Editing a minibinder against PhoP

The target is the bacterial alkaline phosphatase synthesis transcriptional regulatory protein PhoP.

Target sequence: MSGAQKTILVVDDDEDFREQMSLQLEAAGYNVVTADGEEAARRTLEDLNPDLAVIDLMMEHVDGGFTLAYRLKKRQPPVPVIMITAVASETGLDFASAAASESGWMRVDALLSKPVRPEQLRREIARLLPE

Starting binder: PPRRLRRAADEDDEDRRERILRFLEMMLEELKEIMKRFNRVMDALDEGRNSPRTRKQLRQVRKELREFFKNLRRKLREFARQ

This is the structural model for those sequences.
Amino acid sequence: MSGAQKTILVVDDDEDFREQMSLQLEAAGYNVVTADGEEAARRTLEDLNPDLAVIDLMMEHVDGGFTLAYRLKKRQPPVPVIMITAVASETGLDFASAAASESGWMRVDALLSKPVRPEQLRREIARLLPE
Amino acid sequence: PPRRLRRAADEDDEDRRERILRFLEMMLEELKEIMKRFNRVMDALDEGRNSPRTRKQLRQVRKELREFFKNLRRKLREFARQ
């Protein structure tokens, strides 16, 4: 009751993914704002101060995801960033290892592989947004 | 199932996993180097150094990121089919 509802920005060019994320994160008590790419996210960020961002590495526009992550981490206060990618779900160690030992060079707070389990995503959000 | 048959299947899975891990280690090192340049260019722009050279460097490193992930995705799909 005493805390404001946290706002999560979700950036993904897949409409079904954005809708699914909105429904499950809203059910978890978050306010969700979506954008379908870097340009839409930049416009949204002119007036939005999200508490956390979930950014899909869109394989055709992946460079936009890293640009957004850079800008979000430069905000005051810095916005935590979770990146989601369709890369390498089968090995399990490849991106956890990158996130654990070298995440400073990527300027993201977590990197998850698609398909993303809703419980896994909510755990990472809760870790990065303690209340 | 015969133990020899199970060992052969285990070894094939372990060999594939090792090849994937080596590939991913190489790719992570390459990504790290691209991101170092990306971060330097973004820092320059954030500090107000908006020269034609810096903008060209940004376009080049963004292209490198796109090609890196395109190649990574293709190779991992190939590994998943083996």

Every structure and every effect on binding below is computed, and none has been measured.

1. Leu24→Phe edits a leucine in the binder's first helix that has no steady contact with the target. Predicted affinity comes out about level. The new ring reaches target Leu93 and Phe95, a reasonable hydrophobic match, but that contact apparently adds little. Leucine stays.

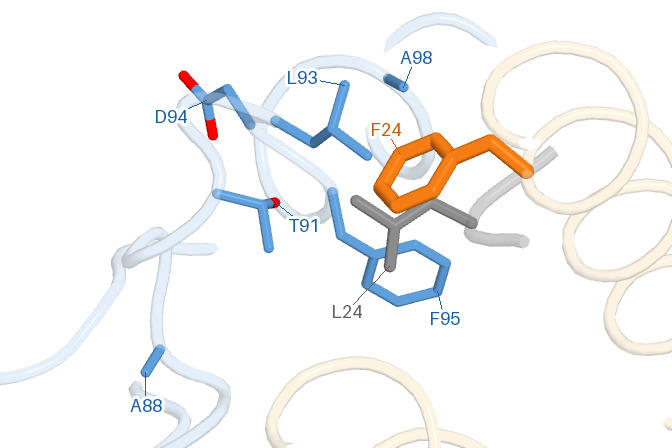
Leu24→Phe near target Leu93 and Phe95, with the old side chain gray, the new one orange and target residues blue. Here and below, any dashes link polar atoms that lie close in one sampled model; the text follows the consensus of the predictions, so the two can differ.

2. Leu24→Val puts a smaller side chain in place of the same loosely engaged leucine. Swapped in, it leaves modelled binding essentially unchanged. Valine just grazes target Leu93 and Phe95, and binder Arg77 gains a salt bridge to target Glu90. Position 24 seems tolerant of hydrophobic size, and the edit is not kept.

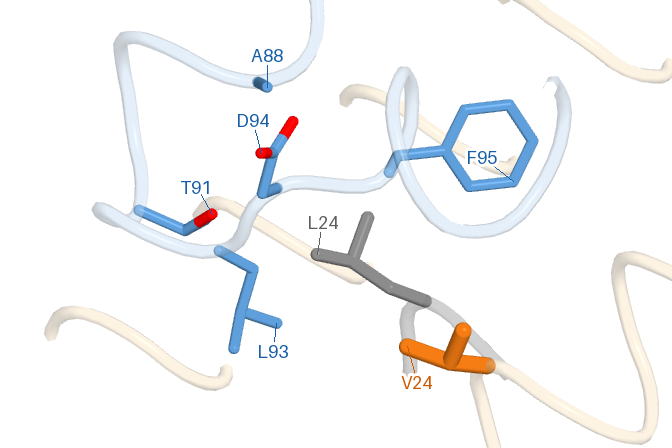
Leu24→Val with target Leu93, Asp94 and Phe95.

3. Phe69→Leu replaces a ring in the binder's second helix that rests against target Leu57, Val62 and Phe66. For predicted binding, the edit is detrimental. Leucine holds on to Val62 alone, so a smaller, nonaromatic side chain probably cannot span this hydrophobic patch. Phenylalanine stays.

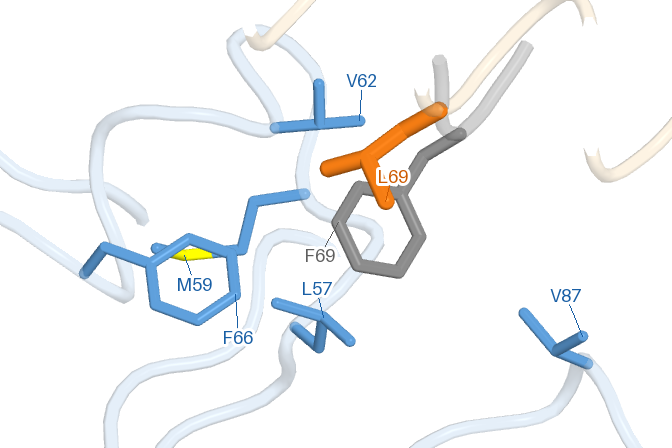
Phe69→Leu with target Leu57, Val62 and Phe66.

4. Arg66→Leu removes a second-helix arginine that lies against target Asp63 and forms a salt bridge with it. Introduce it and you get no real shift in computed binding. Leucine touches target His61, Val62 and Asp63, while binder Leu65 loses Asp63. Either the new packing offsets the lost charge pair, or that pair is worth little. The edit is dropped.

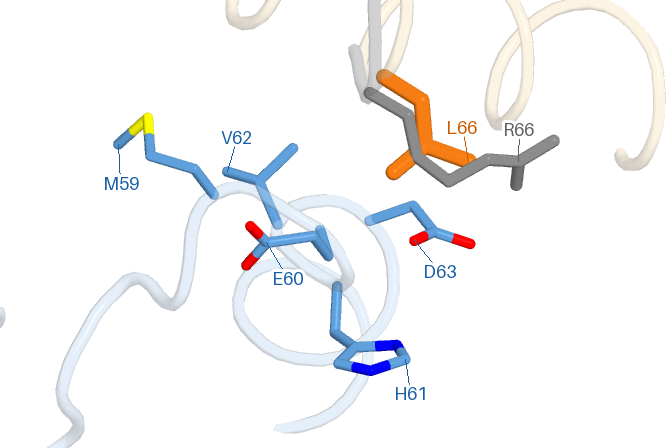
Arg66→Leu with target His61, Val62 and Asp63.

5. Leu65→Ile reshapes a second-helix side chain that sits against target Asp63 and Phe66. The predictions suggest it makes the binder more potent. Isoleucine has the same partners, and binder Leu24 picks up target Phe95. Branching closer to the backbone may seat the helix a little differently, though the local contacts do not explain the gain. This becomes the best design so far.

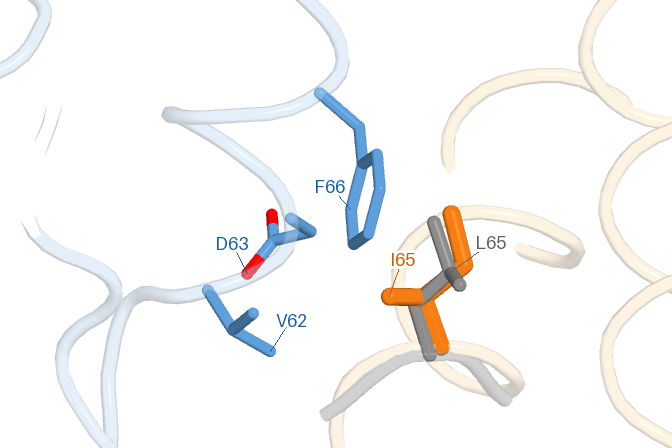
Leu65→Ile with target Asp63 and Phe66.

6. Arg62→Lys changes a second-helix arginine that leans on target Asp63 and forms salt bridges with both it and Glu38. With this edit, binding is expected to be comparable to the best design so far. Lysine still touches Asp63 but makes neither bridge. Its positive charge may be enough in this particular binder, and arginine is retained.

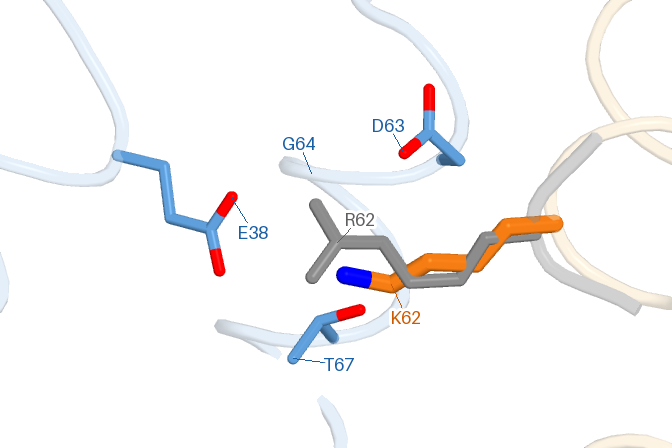
Arg62→Lys with target Glu38 and Asp63.

7. Phe69→Tyr adds a hydroxyl to the binder ring that now contacts target Val62 and Phe66. Predicted affinity goes down. Tyrosine touches target Leu57, Met58 and Val62 but leaves Phe66, perhaps shifting to accommodate its polar tip. Leucine also lost Phe66, which suggests that this ring-to-ring contact matters. The variant is set aside.

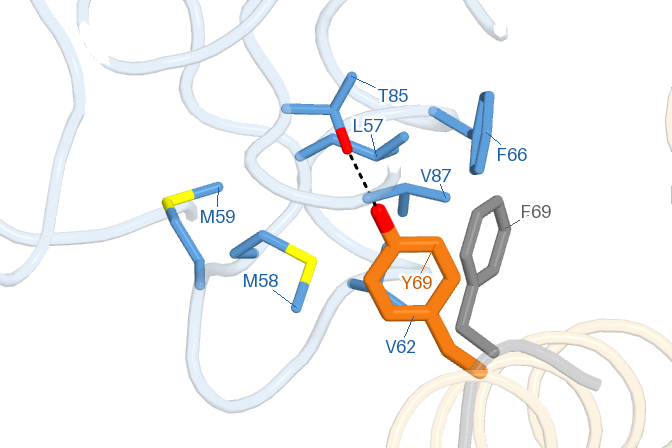
Phe69→Tyr with target Leu57, Met58, Val62 and Phe66.

8. Arg62→Asp reverses the charge of the binder residue paired with target Glu38 and Asp63. Swapped into the best design so far, it severely impairs modelled binding. The aspartate sits close to Asp63, where like charges presumably repel. Farther off, binder Asn39 loses its hydrogen bond to target Arg107, and binder Asp43 its salt bridge to target Lys74. Arginine stays.

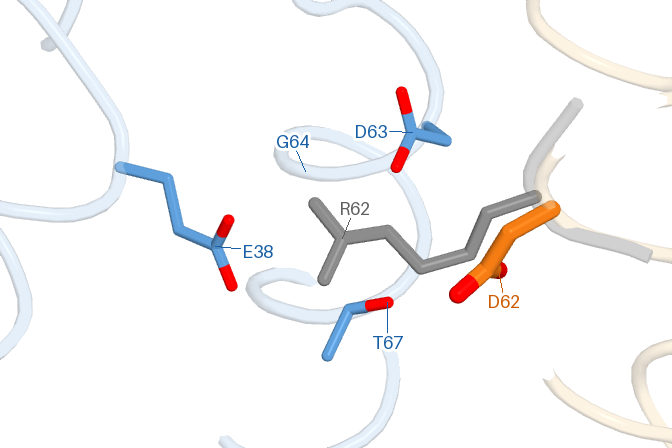
Arg62→Asp with target Glu38 and Asp63.

9. Asp46→His edits a first-helix aspartate that only brushes target Tyr70 and Lys74. For predicted binding, it is beneficial. Histidine settles against both, and its ring probably offers the tyrosine and the lysine's long chain more surface than a short carboxylate does. The gain comes despite lost salt bridges from binder Lys32 and Asp43 to target Glu102 and Lys74, respectively. His46 joins Ile65 in the best design so far.

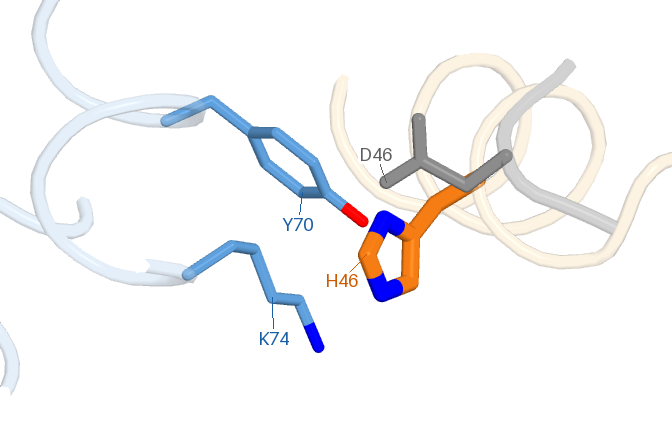
Asp46→His with target Tyr70 and Lys74.

10. Met42→Tyr replaces a first-helix methionine that lies against target Thr67 and Tyr70, with a backbone hydrogen bond to the latter. The result is a steep decline in computed binding. Tyrosine touches both residues but lacks that bond. Binder Arg62 gains a hydrogen bond to target Thr67, while binder His46 loses target Tyr70 and binder Leu72 loses target Val87. A rigid ring likely crowds a space that flexible methionine fits, so methionine stays.

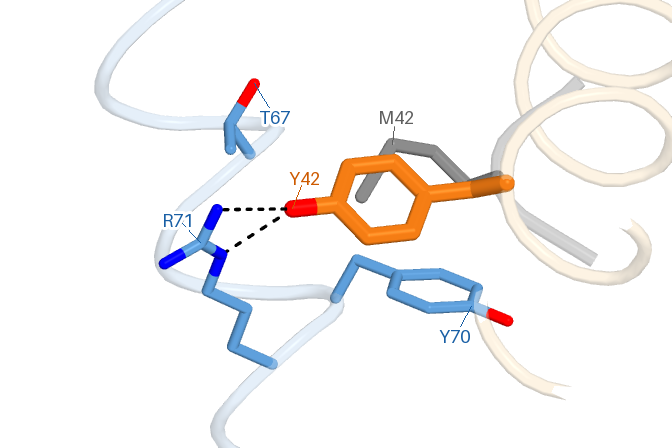
Met42→Tyr with target Thr67 and Tyr70.

11. Leu31→Val shortens a first-helix side chain resting on target Trp105. The binder is predicted to be less potent. Valine still meets Trp105, and binder Lys32 regains its salt bridge to target Glu102, but binder Asn39 and Phe69 lose target Arg107 and Met59, respectively. The shorter chain may cover the tryptophan less well and let the binder shift. Leucine is kept.

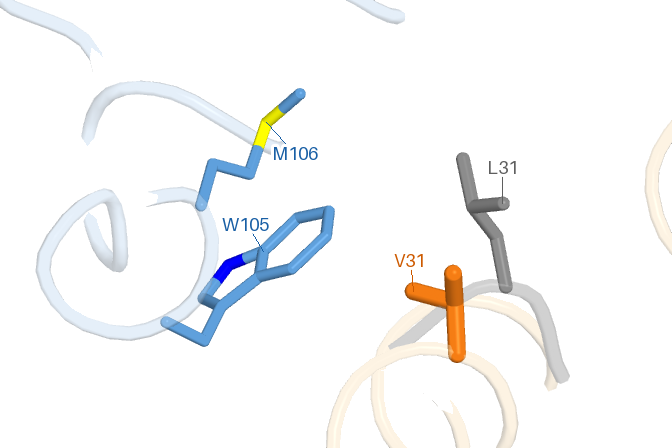
Leu31→Val with target Trp105 and Met106.

12. Arg62→Lys is tried with His46 in place, the binder's arginine still bridging target Glu38 and Asp63. This time binding is expected to be poorer. Lysine again touches Asp63 without either salt bridge, and binder Ile20 loses target Thr91. The local change matches variant 6, so its cost seems to depend on the rest of the binder. Arginine remains.

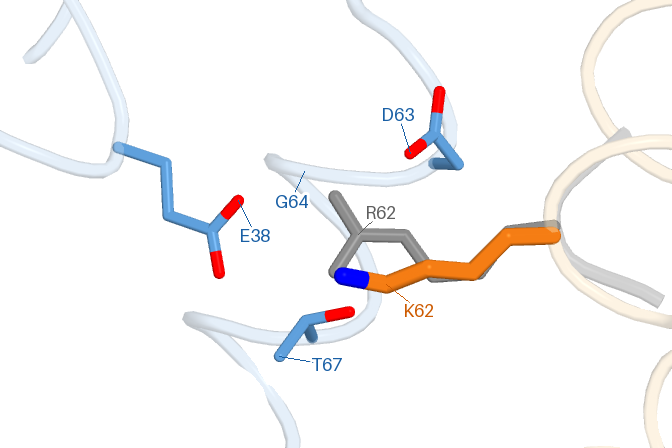
Arg62→Lys with target Glu38, Asp63 and Thr67.

13. Arg66→Lys swaps a binder arginine that now touches target Glu60 and Asp63 and forms a salt bridge with Asp63. Predicted affinity is about flat. Lysine keeps only the contact with Asp63, without the bridge. Together with the leucine variant, this suggests that the charge pair is dispensable. The edit is not carried forward.

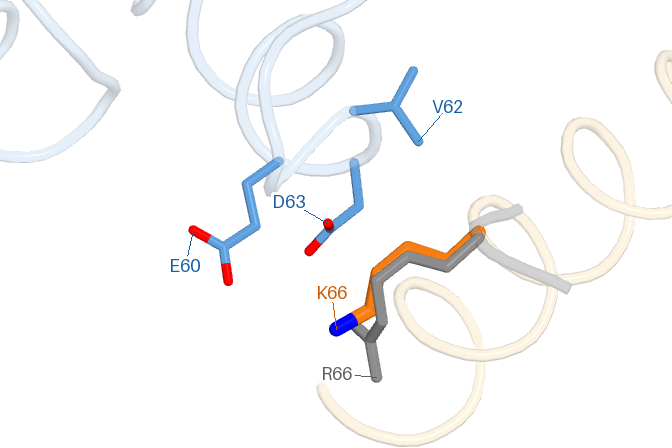
Arg66→Lys with target Glu60 and Asp63.

14. Phe38→Trp enlarges a first-helix ring that sits against target Phe66 and Thr67. Swapped in, it sharply weakens modelled binding. Tryptophan has the same partners and binder Phe69 gains target Leu57, but binder Asn39 loses its hydrogen bond to target Arg107. The larger ring may be too bulky for a snug site, though the contacts alone do not account for so large a drop. Phenylalanine stays.

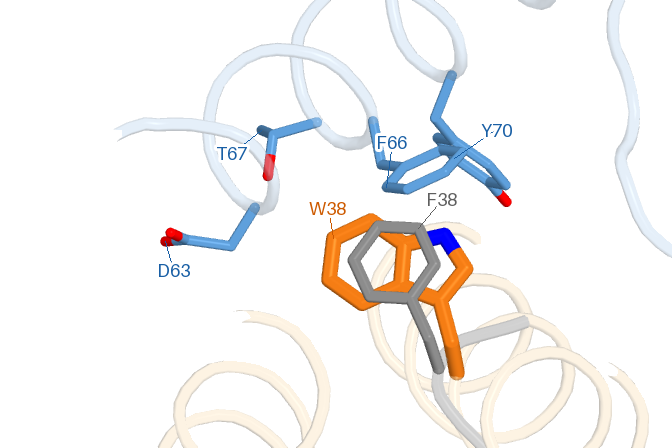
Phe38→Trp with target Phe66 and Thr67.

15. Phe38→Tyr adds just a hydroxyl to that binder ring beside target Phe66 and Thr67. For predicted binding, it is strongly detrimental. Tyrosine still contacts Phe66 and makes hydrogen bonds to the backbone of both residues and to the Thr67 side chain. Those bonds apparently do not repay the cost of fitting in a polar group. As with tryptophan, the site seems to have no room to spare, and the edit is dropped.

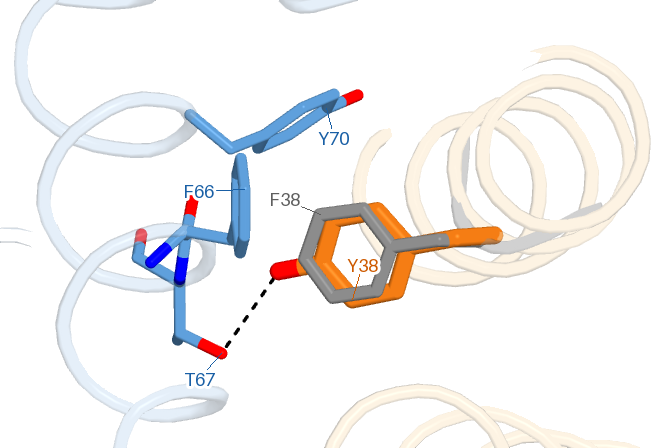
Phe38→Tyr with target Phe66, Thr67 and Tyr70.

16. Leu28→Val trims a first-helix leucine that contacts target Ala98 and Trp105. Make this edit and computed binding improves. Valine keeps both partners and adds target Phe95 and Ala99. Binder Leu31 also reaches Phe95, and binder Lys32 recovers its salt bridge to target Glu102. The compact side chain probably lets the helix settle closer to the small alanines. With Val28 added, this is the best design so far.

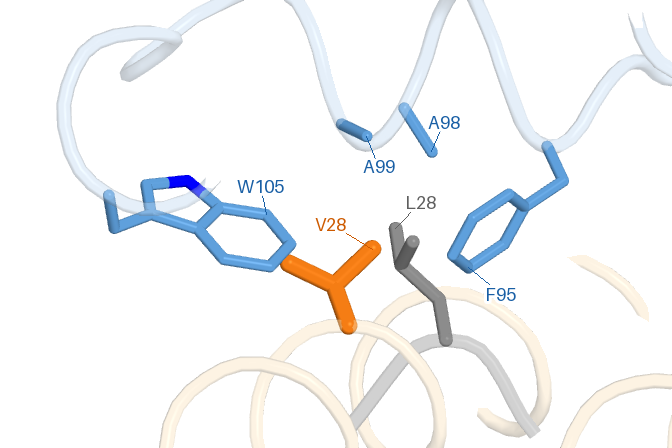
Leu28→Val with target Phe95, Ala98, Ala99 and Trp105.

17. Arg62→Lys is made alongside Val28, where the binder's arginine bridges target Glu38 and Asp63 and also touches Thr67. The modelled binder comes out less potent. Lysine does form a salt bridge with Asp63 here, but it misses Glu38 and Thr67, and binder Met42 loses Thr67 too. Arginine's broad, forked tip seems better able to serve both acids at once, so it stays.

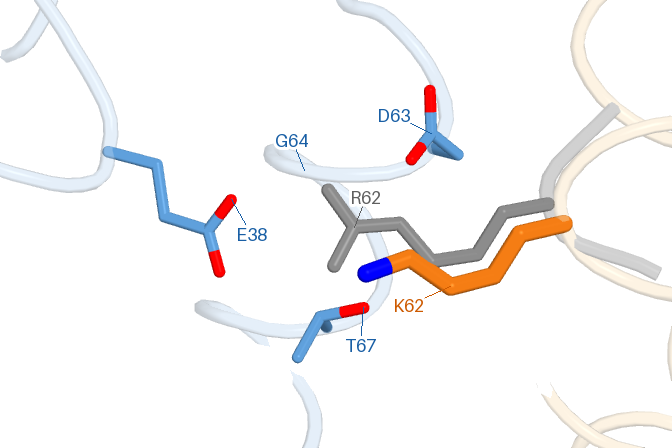
Arg62→Lys with target Glu38, Asp63, Gly64 and Thr67.

18. Asn39→Tyr replaces a first-helix asparagine that lies against target Arg107 and forms hydrogen bonds with it and with the Trp105 backbone. Binding is expected to be poorer. Tyrosine contacts target Tyr70, Met106 and Arg107 and bonds to the Met106 backbone, but the original bonds are gone. Binder Met35, Arg62 and Ala80 lose target Met106, Thr67 and Glu90, respectively, while binder Leu76 gains target Val87. The small amide likely fits this polar spot better and is retained.

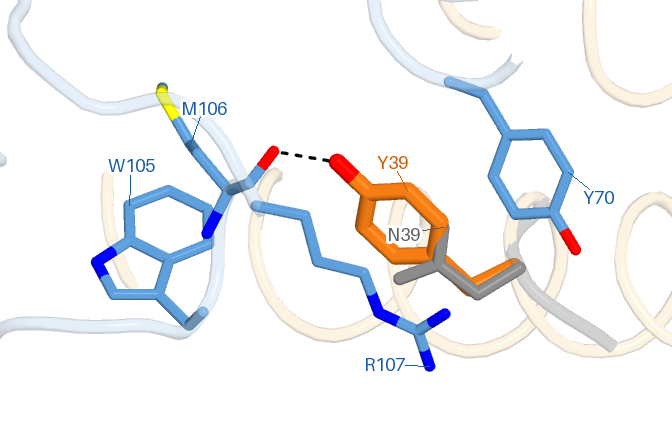
Asn39→Tyr with target Tyr70, Trp105, Met106 and Arg107.

19. Arg73→Leu edits a second-helix arginine that rests against target Met59. Predicted affinity falls. Leucine keeps Met59 and adds target Val87, so the contacts do not explain the loss. Arginine's length or charge may matter in a way they do not show, and the edit is not kept.

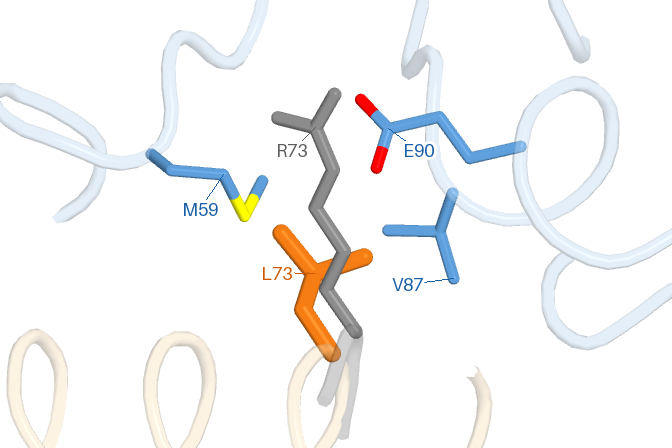
Arg73→Leu with target Met59, Val87 and Glu90.

The best design overall is variant 16, which carries Leu28→Val/Asp46→His/Leu65→Ile. It is predicted to bind far better than the starting binder, and its interface is modelled with confidence.

Final binder: PPRRLRRAADEDDEDRRERILRFLEMMVEELKEIMKRFNRVMDALHEGRNSPRTRKQLRQVRKEIREFFKNLRRKLREFARQ

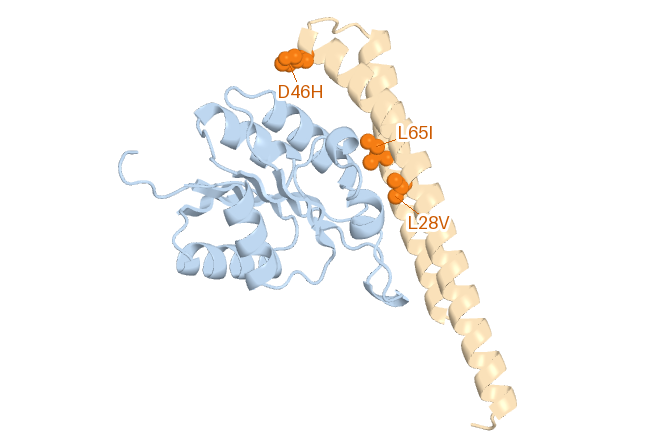
The whole final complex, with the target pale blue, the binder pale orange and the side chains that differ from the start as orange spheres.

The predictions favor closely fitted hydrophobic side chains around target Phe66, Thr67 and Tyr70: phenylalanine at binder positions 38 and 69, methionine at 42 and isoleucine at 65. Toward target Phe95, Ala98, Ala99 and Trp105, they favor a compact valine at binder position 28 but the longer leucine at 31, so the size that suits one position does not carry over to its neighbor.

Among the binder's polar residues, they favor Arg62 facing target Glu38 and Asp63, Asn39 bonding to target Arg107 and the Trp105 backbone, and His46 against target Tyr70 and Lys74. Binder Arg73 is also preferred to leucine, for unclear reasons. Binder positions 24 and 66 tolerate the substitutions tried.

The largest predicted penalties come from bulkier rings at binder positions 38 and 42 and from a negative charge at 62. Tyrosine at 39 or 69, leucine at 69 and valine at 31 are also best avoided, and lysine at 62 at best matches arginine. Several of these edits add contacts or hydrogen bonds and still lose ground, so the predictions favor preserving the fit of the whole interface over collecting new interactions.